Mutations in a minibinder against MsrB

The target is bacterial peptide methionine sulfoxide reductase MsrB.

Target sequence: MSEHLSPSGHDLTPLTDQEKQQRAAALTPEEQRILLNQGTEPPFCGGLLDNKEDGVYHCKLCDLPLFHSATKFESGTGWPSFYQPVDDTHIRRLEDHSHGMIRTEIRCARCDGHLGHVFPDGPPPTGERHCLNSASLVFKVG

Starting binder sequence: NMKKEDFIESMNDLMMAIAASVPSKETVRELREFAKREGLKELEDLLDELEKHPEKHKELHKKIYKALLKFLKSQ

In silico complex, binder last:
Amino acid sequence: MSEHLSPSGHDLTPLTDQEKQQRAAALTPEEQRILLNQGTEPPFCGGLLDNKEDGVYHCKLCDLPLFHSATKFESGTGWPSFYQPVDDTHIRRLEDHSHGMIRTEIRCARCDGHLGHVFPDGPPPTGERHCLNSASLVFKVG
Amino acid sequence: NMKKEDFIESMNDLMMAIAASVPSKETVRELREFAKREGLKELEDLLDELEKHPEKHKELHKKIYKALLKFLKSQ
Repeated sequence: MSEHLSPSGHDLTPLTDQEKQQRAAALTPEEQRILLNQGTEPPFCGGLLDNKEDGVYHCKLCDLPLFHSATKFESGTGWPSFYQPVDDTHIRRLEDHSHGMIRTEIRCARCDGHLGHVFPDGPPPTGERHCLNSASLVFKVG
Repeated sequence: NMKKEDFIESMNDLMMAIAASVPSKETVRELREFAKREGLKELEDLLDELEKHPEKHKELHKKIYKALLKFLKSQ
């Protein structure tokens, strides 16, 4: 039974290292670099950047729902951008001092997979730009 | 010395952040020095301008981005 359910009813019990390794074996090397090693995909190359379908973006590693298409917006940055997650508890925020910048990394709360970063230059209502690597996401219609 | 893969990773991170954040001069200098060493003149000049005028980060964003795409396509 799940140790933790999110307010939206999703299982947030952390994956074990073994479970993460098993799921990661199905990922491409590029997806592993991003999800497991905090890489960033090149701009404008991600397969979900131009996706306009209605649905939900899930974590590619553990399948937790992360962002609904209704919060997706055109940021002009070359990465899929969202102003709000489906559930704030599905996203973990960490201070990131890499590359001489102070940024807020965002990770999947269940599997700790790297998703991208959140910035304070987004649109209303949140003012936030959750900037995601397409390689960290799988899209499900509906 | 910075490897090409590290340069590409750092430039991707810079591009994701630069509309909202001013990177440290040290980080920008390291990227500019790689660009100079590798003959990437357009990137070198833009990174030099960013290093000298970090307040222009938003203005420089599109220019650096375009130059980065040219480099990535050549790889």

Every gain, loss or lack of change described here is a computed estimate rather than a measurement, as is every structure.

1. What happens when the binder's first helix takes both Asp13 to Tyr and Ala17 to Ile? Predicted affinity falls relative to the parent sequence, meaning the best design so far. Asp13 hydrogen bonds to target Thr40 and His99 and forms a salt bridge with Arg103, while Ala17 rests against target Met101 and Phe119. Larger side chains may crowd this area, but the mutant cannot be placed reliably and neither mutation can be blamed alone. Both are dropped.

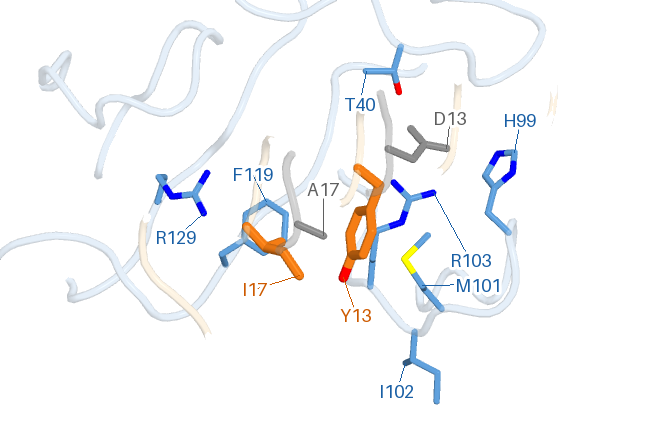
Asp13 to Tyr and Ala17 to Ile, with old side chains gray, new ones orange and target residues blue, including Thr40, His99, Arg103 and Phe119. Throughout, dashed lines are the polar contacts of just the one model drawn; the discussion ignores those that don't recur across predictions.

2. Does Leu72 to Met, in the binder's fourth helix, make a difference? The mutant scores about level with the parent sequence. Either hydrophobic side chain lies against target Pro42, and binder Glu9 and Ala17 lose their respective contacts with target Gly39 and Met101 at no evident cost. Leu72 stays.

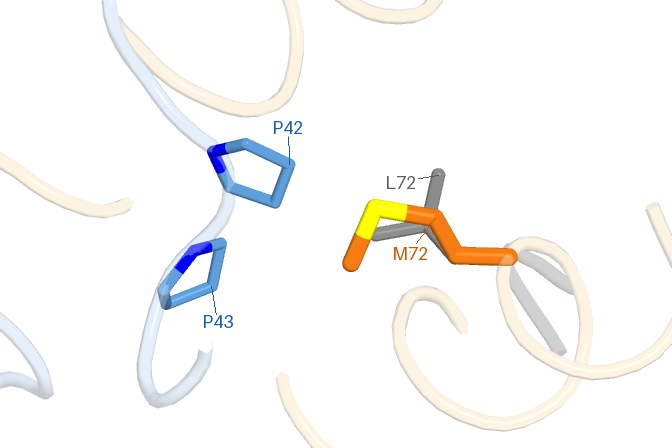
Leu72 to Met beside target Pro42 and Pro43.

3. How does Met16 to Ile fare in the first helix? It gives a poorer predicted binder and is set aside. Methionine reaches among target Thr40, Trp79, His117, Phe119 and Cys131. The mutant has no dependable modelled position, but a shorter side chain that branches near the backbone plausibly fits this largely aromatic pocket less well.

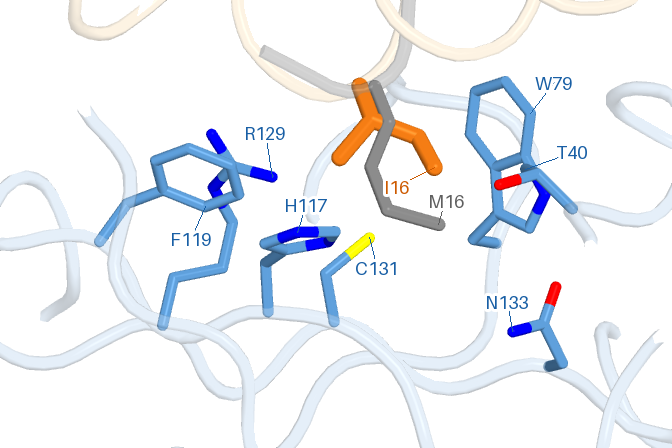
Met16 to Ile among target Trp79, His117, Phe119 and Cys131.

4. What about a charge at the same position, with Met16 to Asp? This scores below the parent sequence, so methionine remains. The model leaves the new contacts uncertain. Aspartate presumably gives up the nonpolar contact with target Trp79 and Phe119, and its charge is costly to remove from water.

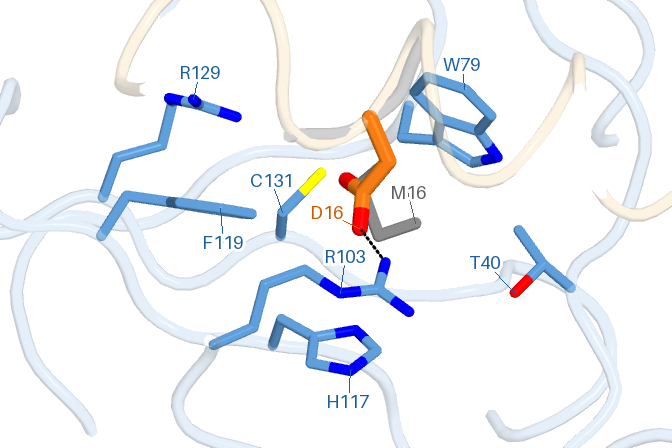
Met16 to Asp with target Trp79, Arg103, His117 and Phe119.

5. What follows from pairing Asn12 to Met in the first helix with Pro23 to Ser in the loop after it? Predicted affinity falls, and neither is kept. Asn12 hydrogen bonds to the backbone of target Thr40, and Pro23 leans on target Met101. With both changed together and no trustworthy arrangement for the mutant, the cause remains open.

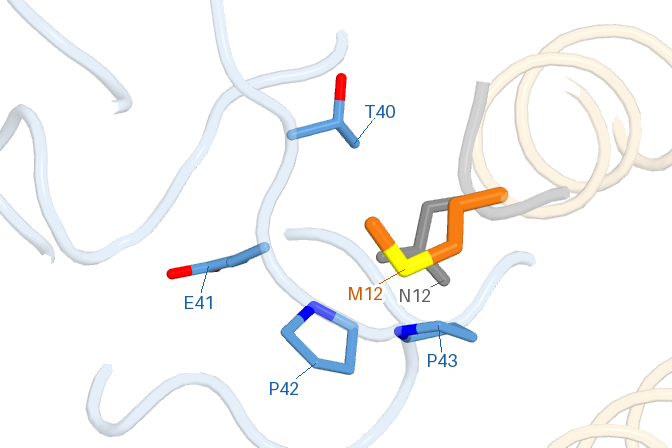
Asn12 to Met near target Thr40, Glu41, Pro42 and Pro43.

6. Where does Ala17 to Lys leave the design? It becomes a poorer predicted binder, so alanine is retained. The small methyl group fits against target Met101 and Phe119. Lysine's placement is unresolved, though its length and positive charge probably suit neither that nonpolar patch nor the target's nearby Arg103.

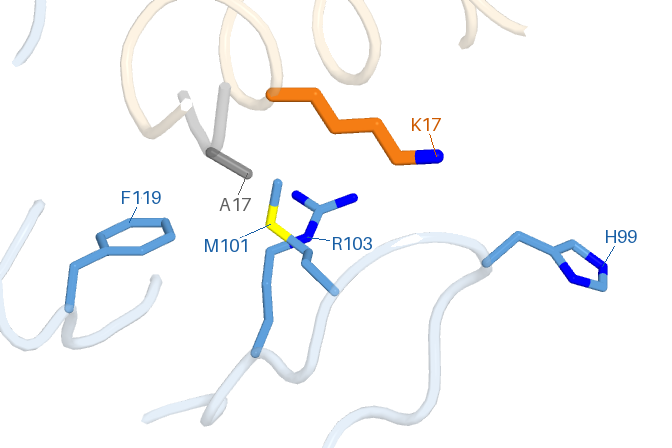
Ala17 to Lys with target His99, Met101, Arg103 and Phe119.

7. In the second helix, what does Thr27 to Ile do? Predicted affinity is essentially unchanged. Threonine hydrogen bonds to the backbone of target His99 and Gly100, whereas isoleucine only rests against His99. Binder Met16 also loses touch with target Thr40. The hydrogen bonds appear dispensable here, but the parent sequence keeps Thr27.

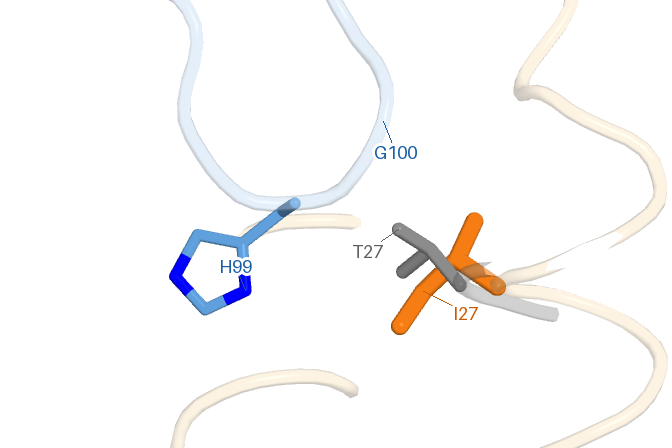
Thr27 to Ile beside target His99 and Gly100.

8. Back in the first helix, how does Met16 to Val compare? It scores below the parent sequence and is discarded. No reliable complex emerges, but valine branches early like isoleucine and is smaller still. This supports the inference that the pocket lined by target Trp79, Phe119 and Cys131 prefers a long, flexible side chain.

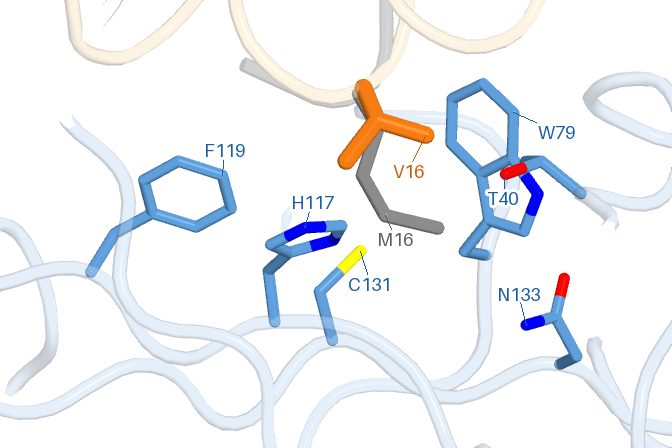
Met16 to Val among target Thr40, Trp79, His117, Phe119 and Cys131.

9. Does Ser10 to Met, earlier in that helix, shift the result? The two versions score about the same. A hydrogen bond to target His99 gives way to packing against that residue, and binder Ala17 loses contact with target Met101. One kind of interaction may offset the other. Ser10 stays.

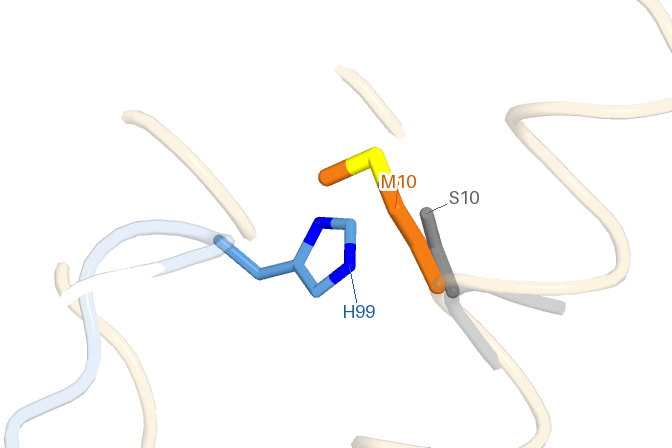
Ser10 to Met next to target His99.

10. What comes of Leu69 to Tyr in the fourth helix? Predicted affinity holds steady, and leucine is kept. Leu69 only grazes target Pro43, and tyrosine finds no lasting partner on the target, so there seems to be little either lost or gained.

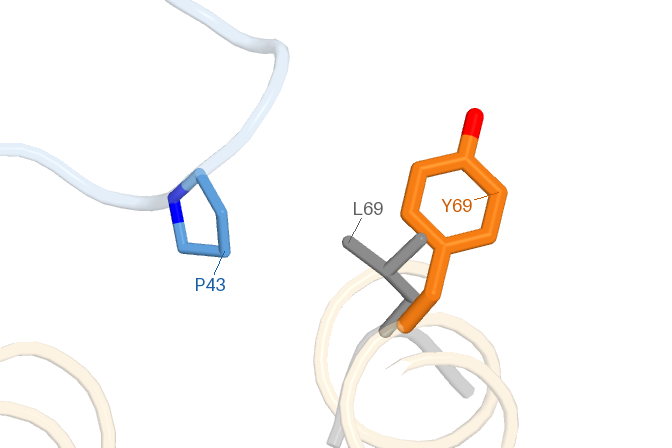
Leu69 to Tyr near target Pro43.

11. And Tyr65 to Met, one turn away? The mutant is a far better predicted binder and becomes the parent sequence. Both side chains sit against target Pro43 and Phe44, but with methionine present, binder Leu69 also reaches Phe44. A flexible chain may let the helix settle more closely than the rigid ring does. The gain comes even though binder Met16 loses contact with target Thr40, and binder Thr27 loses its hydrogen bond to target His99.

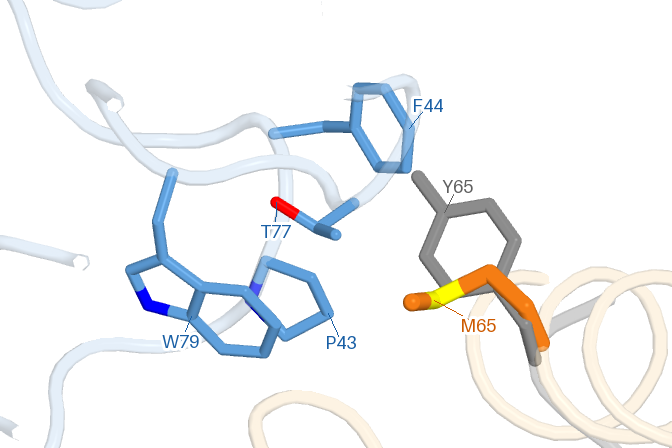
Tyr65 to Met with target Pro43, Phe44, Thr77 and Trp79.

12. With Met65 in place, what is the effect of Asn12 to Phe? It scores on a par with the parent sequence and is not adopted. The hydrogen bond to the backbone of target Thr40 disappears, while the ring spreads along Thr40, Glu41, Pro42 and Pro43. Binder Glu9 also parts from target Gly39. The broader contact may simply balance those losses.

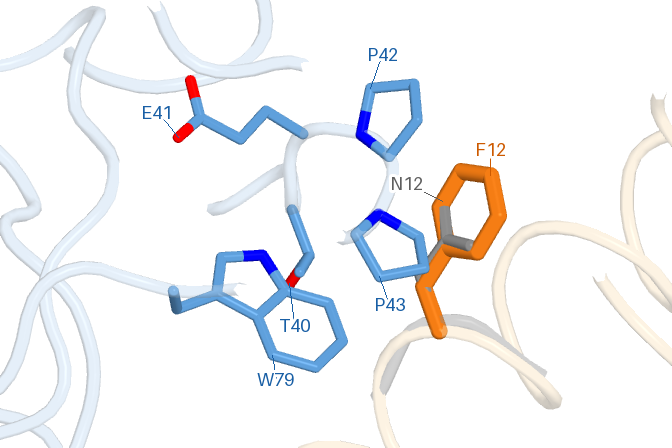
Asn12 to Phe along target Thr40, Glu41, Pro42 and Pro43.

13. What if the first helix loses a charge through Asp13 to Asn? Predicted affinity rises, and the mutation joins the parent sequence. Asparagine preserves the hydrogen bonds to target Thr40 and His99 and replaces the salt bridge to Arg103 with a hydrogen bond. A likely explanation is that a neutral amide satisfies the same partners while being cheaper to bury than a carboxylate.

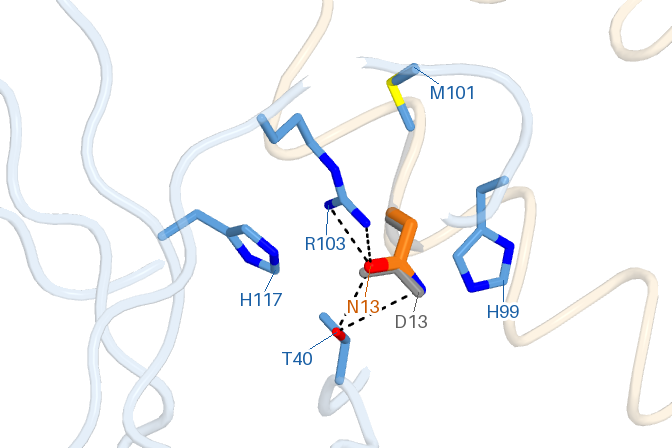
Asp13 to Asn among target Thr40, His99 and Arg103.

14. How do Ala19 to Leu and Ser21 to Val perform together, in the loop after the first helix? The pair scores above the parent sequence, and both are carried forward. Ser21 only brushes target Met101, whereas valine nestles against Met101 and Phe119. Position 19 remains at the fringe of target Asp121 and Arg129, with leucine also skimming Thr77. Binder Ser24 gains contact with target Gly100 as binder Pro23 leaves Met101. Valine's nonpolar fit is a plausible contributor, but this step cannot separate the mutations.

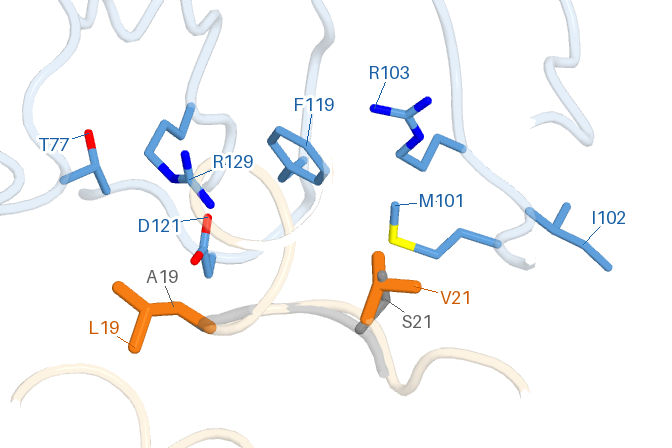
Ala19 to Leu and Ser21 to Val with target Thr77, Met101, Phe119, Asp121 and Arg129.

15. What results from combining Ala17 to Trp with Thr27 to Asn? Predicted affinity falls sharply, and both are rejected. Tryptophan meets target Met101, Arg103 and Phe119, just as alanine now does. Asn27 exchanges threonine's packing against target His99 and Gly100 for a hydrogen bond to the His99 backbone. In the binder's loop, Val21 loses target Phe119, and Ser24 loses both its packing and its backbone hydrogen bond with target Gly100. The bulky indole may push that loop away, although Asn27 could share responsibility.

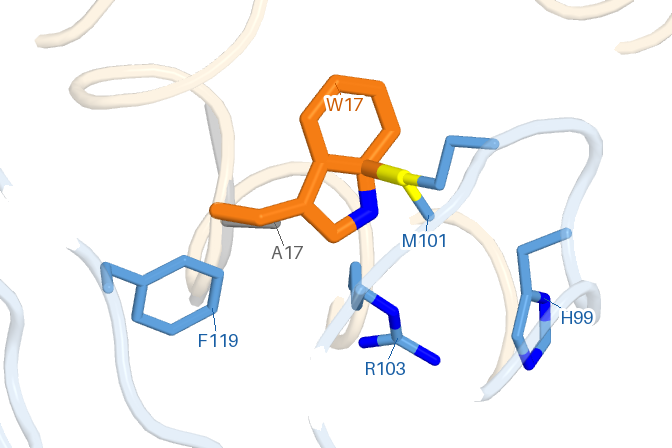
Ala17 to Trp with target His99, Met101, Arg103 and Phe119.

16. How does the design respond to Met16 to Leu together with Leu19 to His? It is a poorer predicted binder, so the parent sequence stands. Leu16 keeps target Trp79, Phe119 and a backbone hydrogen bond to Arg129, adding Thr40 and His117 but losing Cys131. His19 settles against target Asp121. Binder His61, Met65 and Leu72 gain contacts, while binder Glu9 and Asn12 lose their hold on target Gly39 and Thr40, respectively. Branching at position 16 may again be unfavorable, but its effect is not isolated.

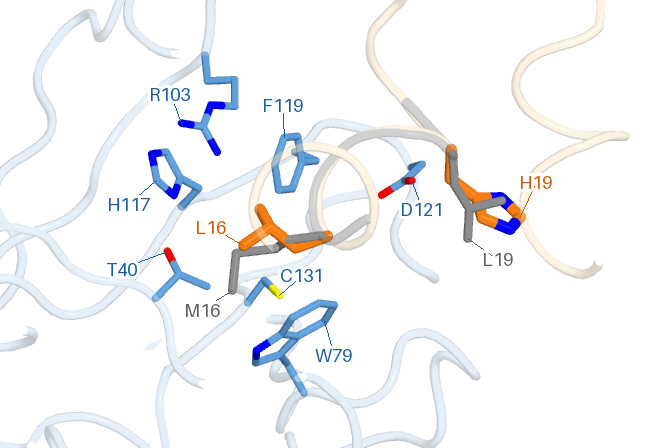
Met16 to Leu and Leu19 to His with target Trp79, His117, Phe119, Asp121 and Cys131.

17. Does a smaller side chain, from Asn12 to Ser, change anything? The mutant is a comparable predicted binder, and Asn12 stays. Serine still touches target Thr40 but lacks the hydrogen bond to its backbone, and binder Ser10 loses its bond to target His99. New contacts may compensate, as binder Glu9 lies against Thr40 and binder Leu68 and Leu72 reach target Pro43.

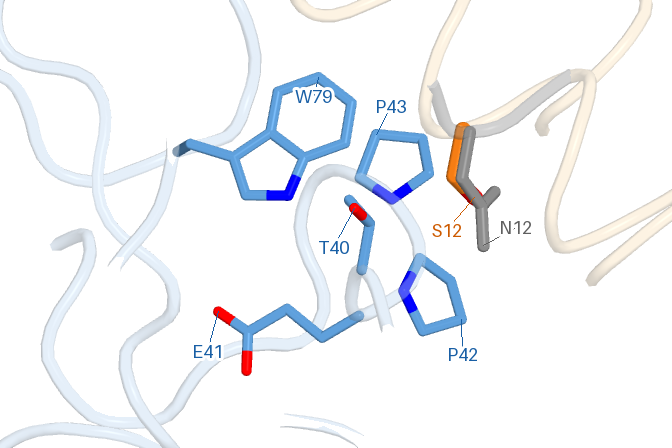
Asn12 to Ser near target Thr40, Glu41, Pro42 and Pro43.

18. What do Asn13 to Leu in the first helix and Ser24 to Thr in the loop bring? Together they score below the parent sequence and are not kept. Thr24 preserves serine's interactions with target Gly100. Leucine touches target Thr40 and His99 but cannot make asparagine's hydrogen bonds to them or to Arg103. Binder Ser10 and Asn12 also lose hydrogen bonds, although binder Pro23 regains target Met101. The broken polar network is the likelier cause, though neither mutation is tested alone.

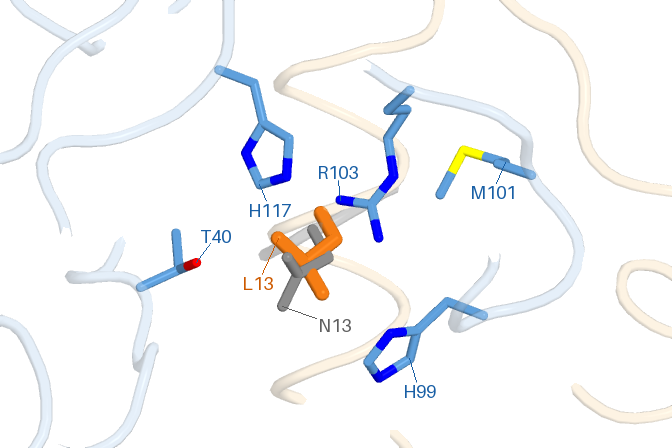
Asn13 to Leu among target Thr40, His99 and Arg103.

The best design carries Asp13 to Asn, Ala19 to Leu, Ser21 to Val and Tyr65 to Met. It is a far better predicted binder than the start, and its interface is modelled with confidence.

Final sequence: NMKKEDFIESMNNLMMAILAVVPSKETVRELREFAKREGLKELEDLLDELEKHPEKHKELHKKIMKALLKFLKSQ

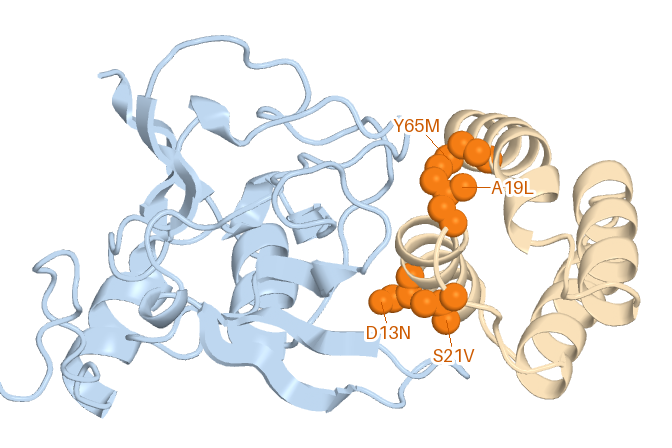
The whole final complex, with the target pale blue, the binder pale orange and side chains that differ from the start as orange spheres.

What, then, does MsrB want from a binder? In the first helix, the predictions favor methionine at 16, reaching target Trp79, Phe119 and Cys131, and a small alanine at 17. At 13 they favor a neutral amide that hydrogen bonds to target Thr40, His99 and Arg103. Against target Pro43 and Phe44, they strongly prefer methionine to tyrosine at 65, and in the loop they favor hydrophobic Leu19 and Val21 as a pair. Binder Glu9, Met15 and Ser24 add modelled contacts with target Arg33, Trp79 and Gly100, respectively, while positions 10, 12, 27, 69 and 72 tolerate the single mutations tried.

The predictions argue against short, branched or acidic side chains at 16 and against lysine at 17. Less certainly, because the evidence comes from paired mutations, they also disfavor bulky hydrophobic residues at 17 and leucine or tyrosine in the polar site at 13.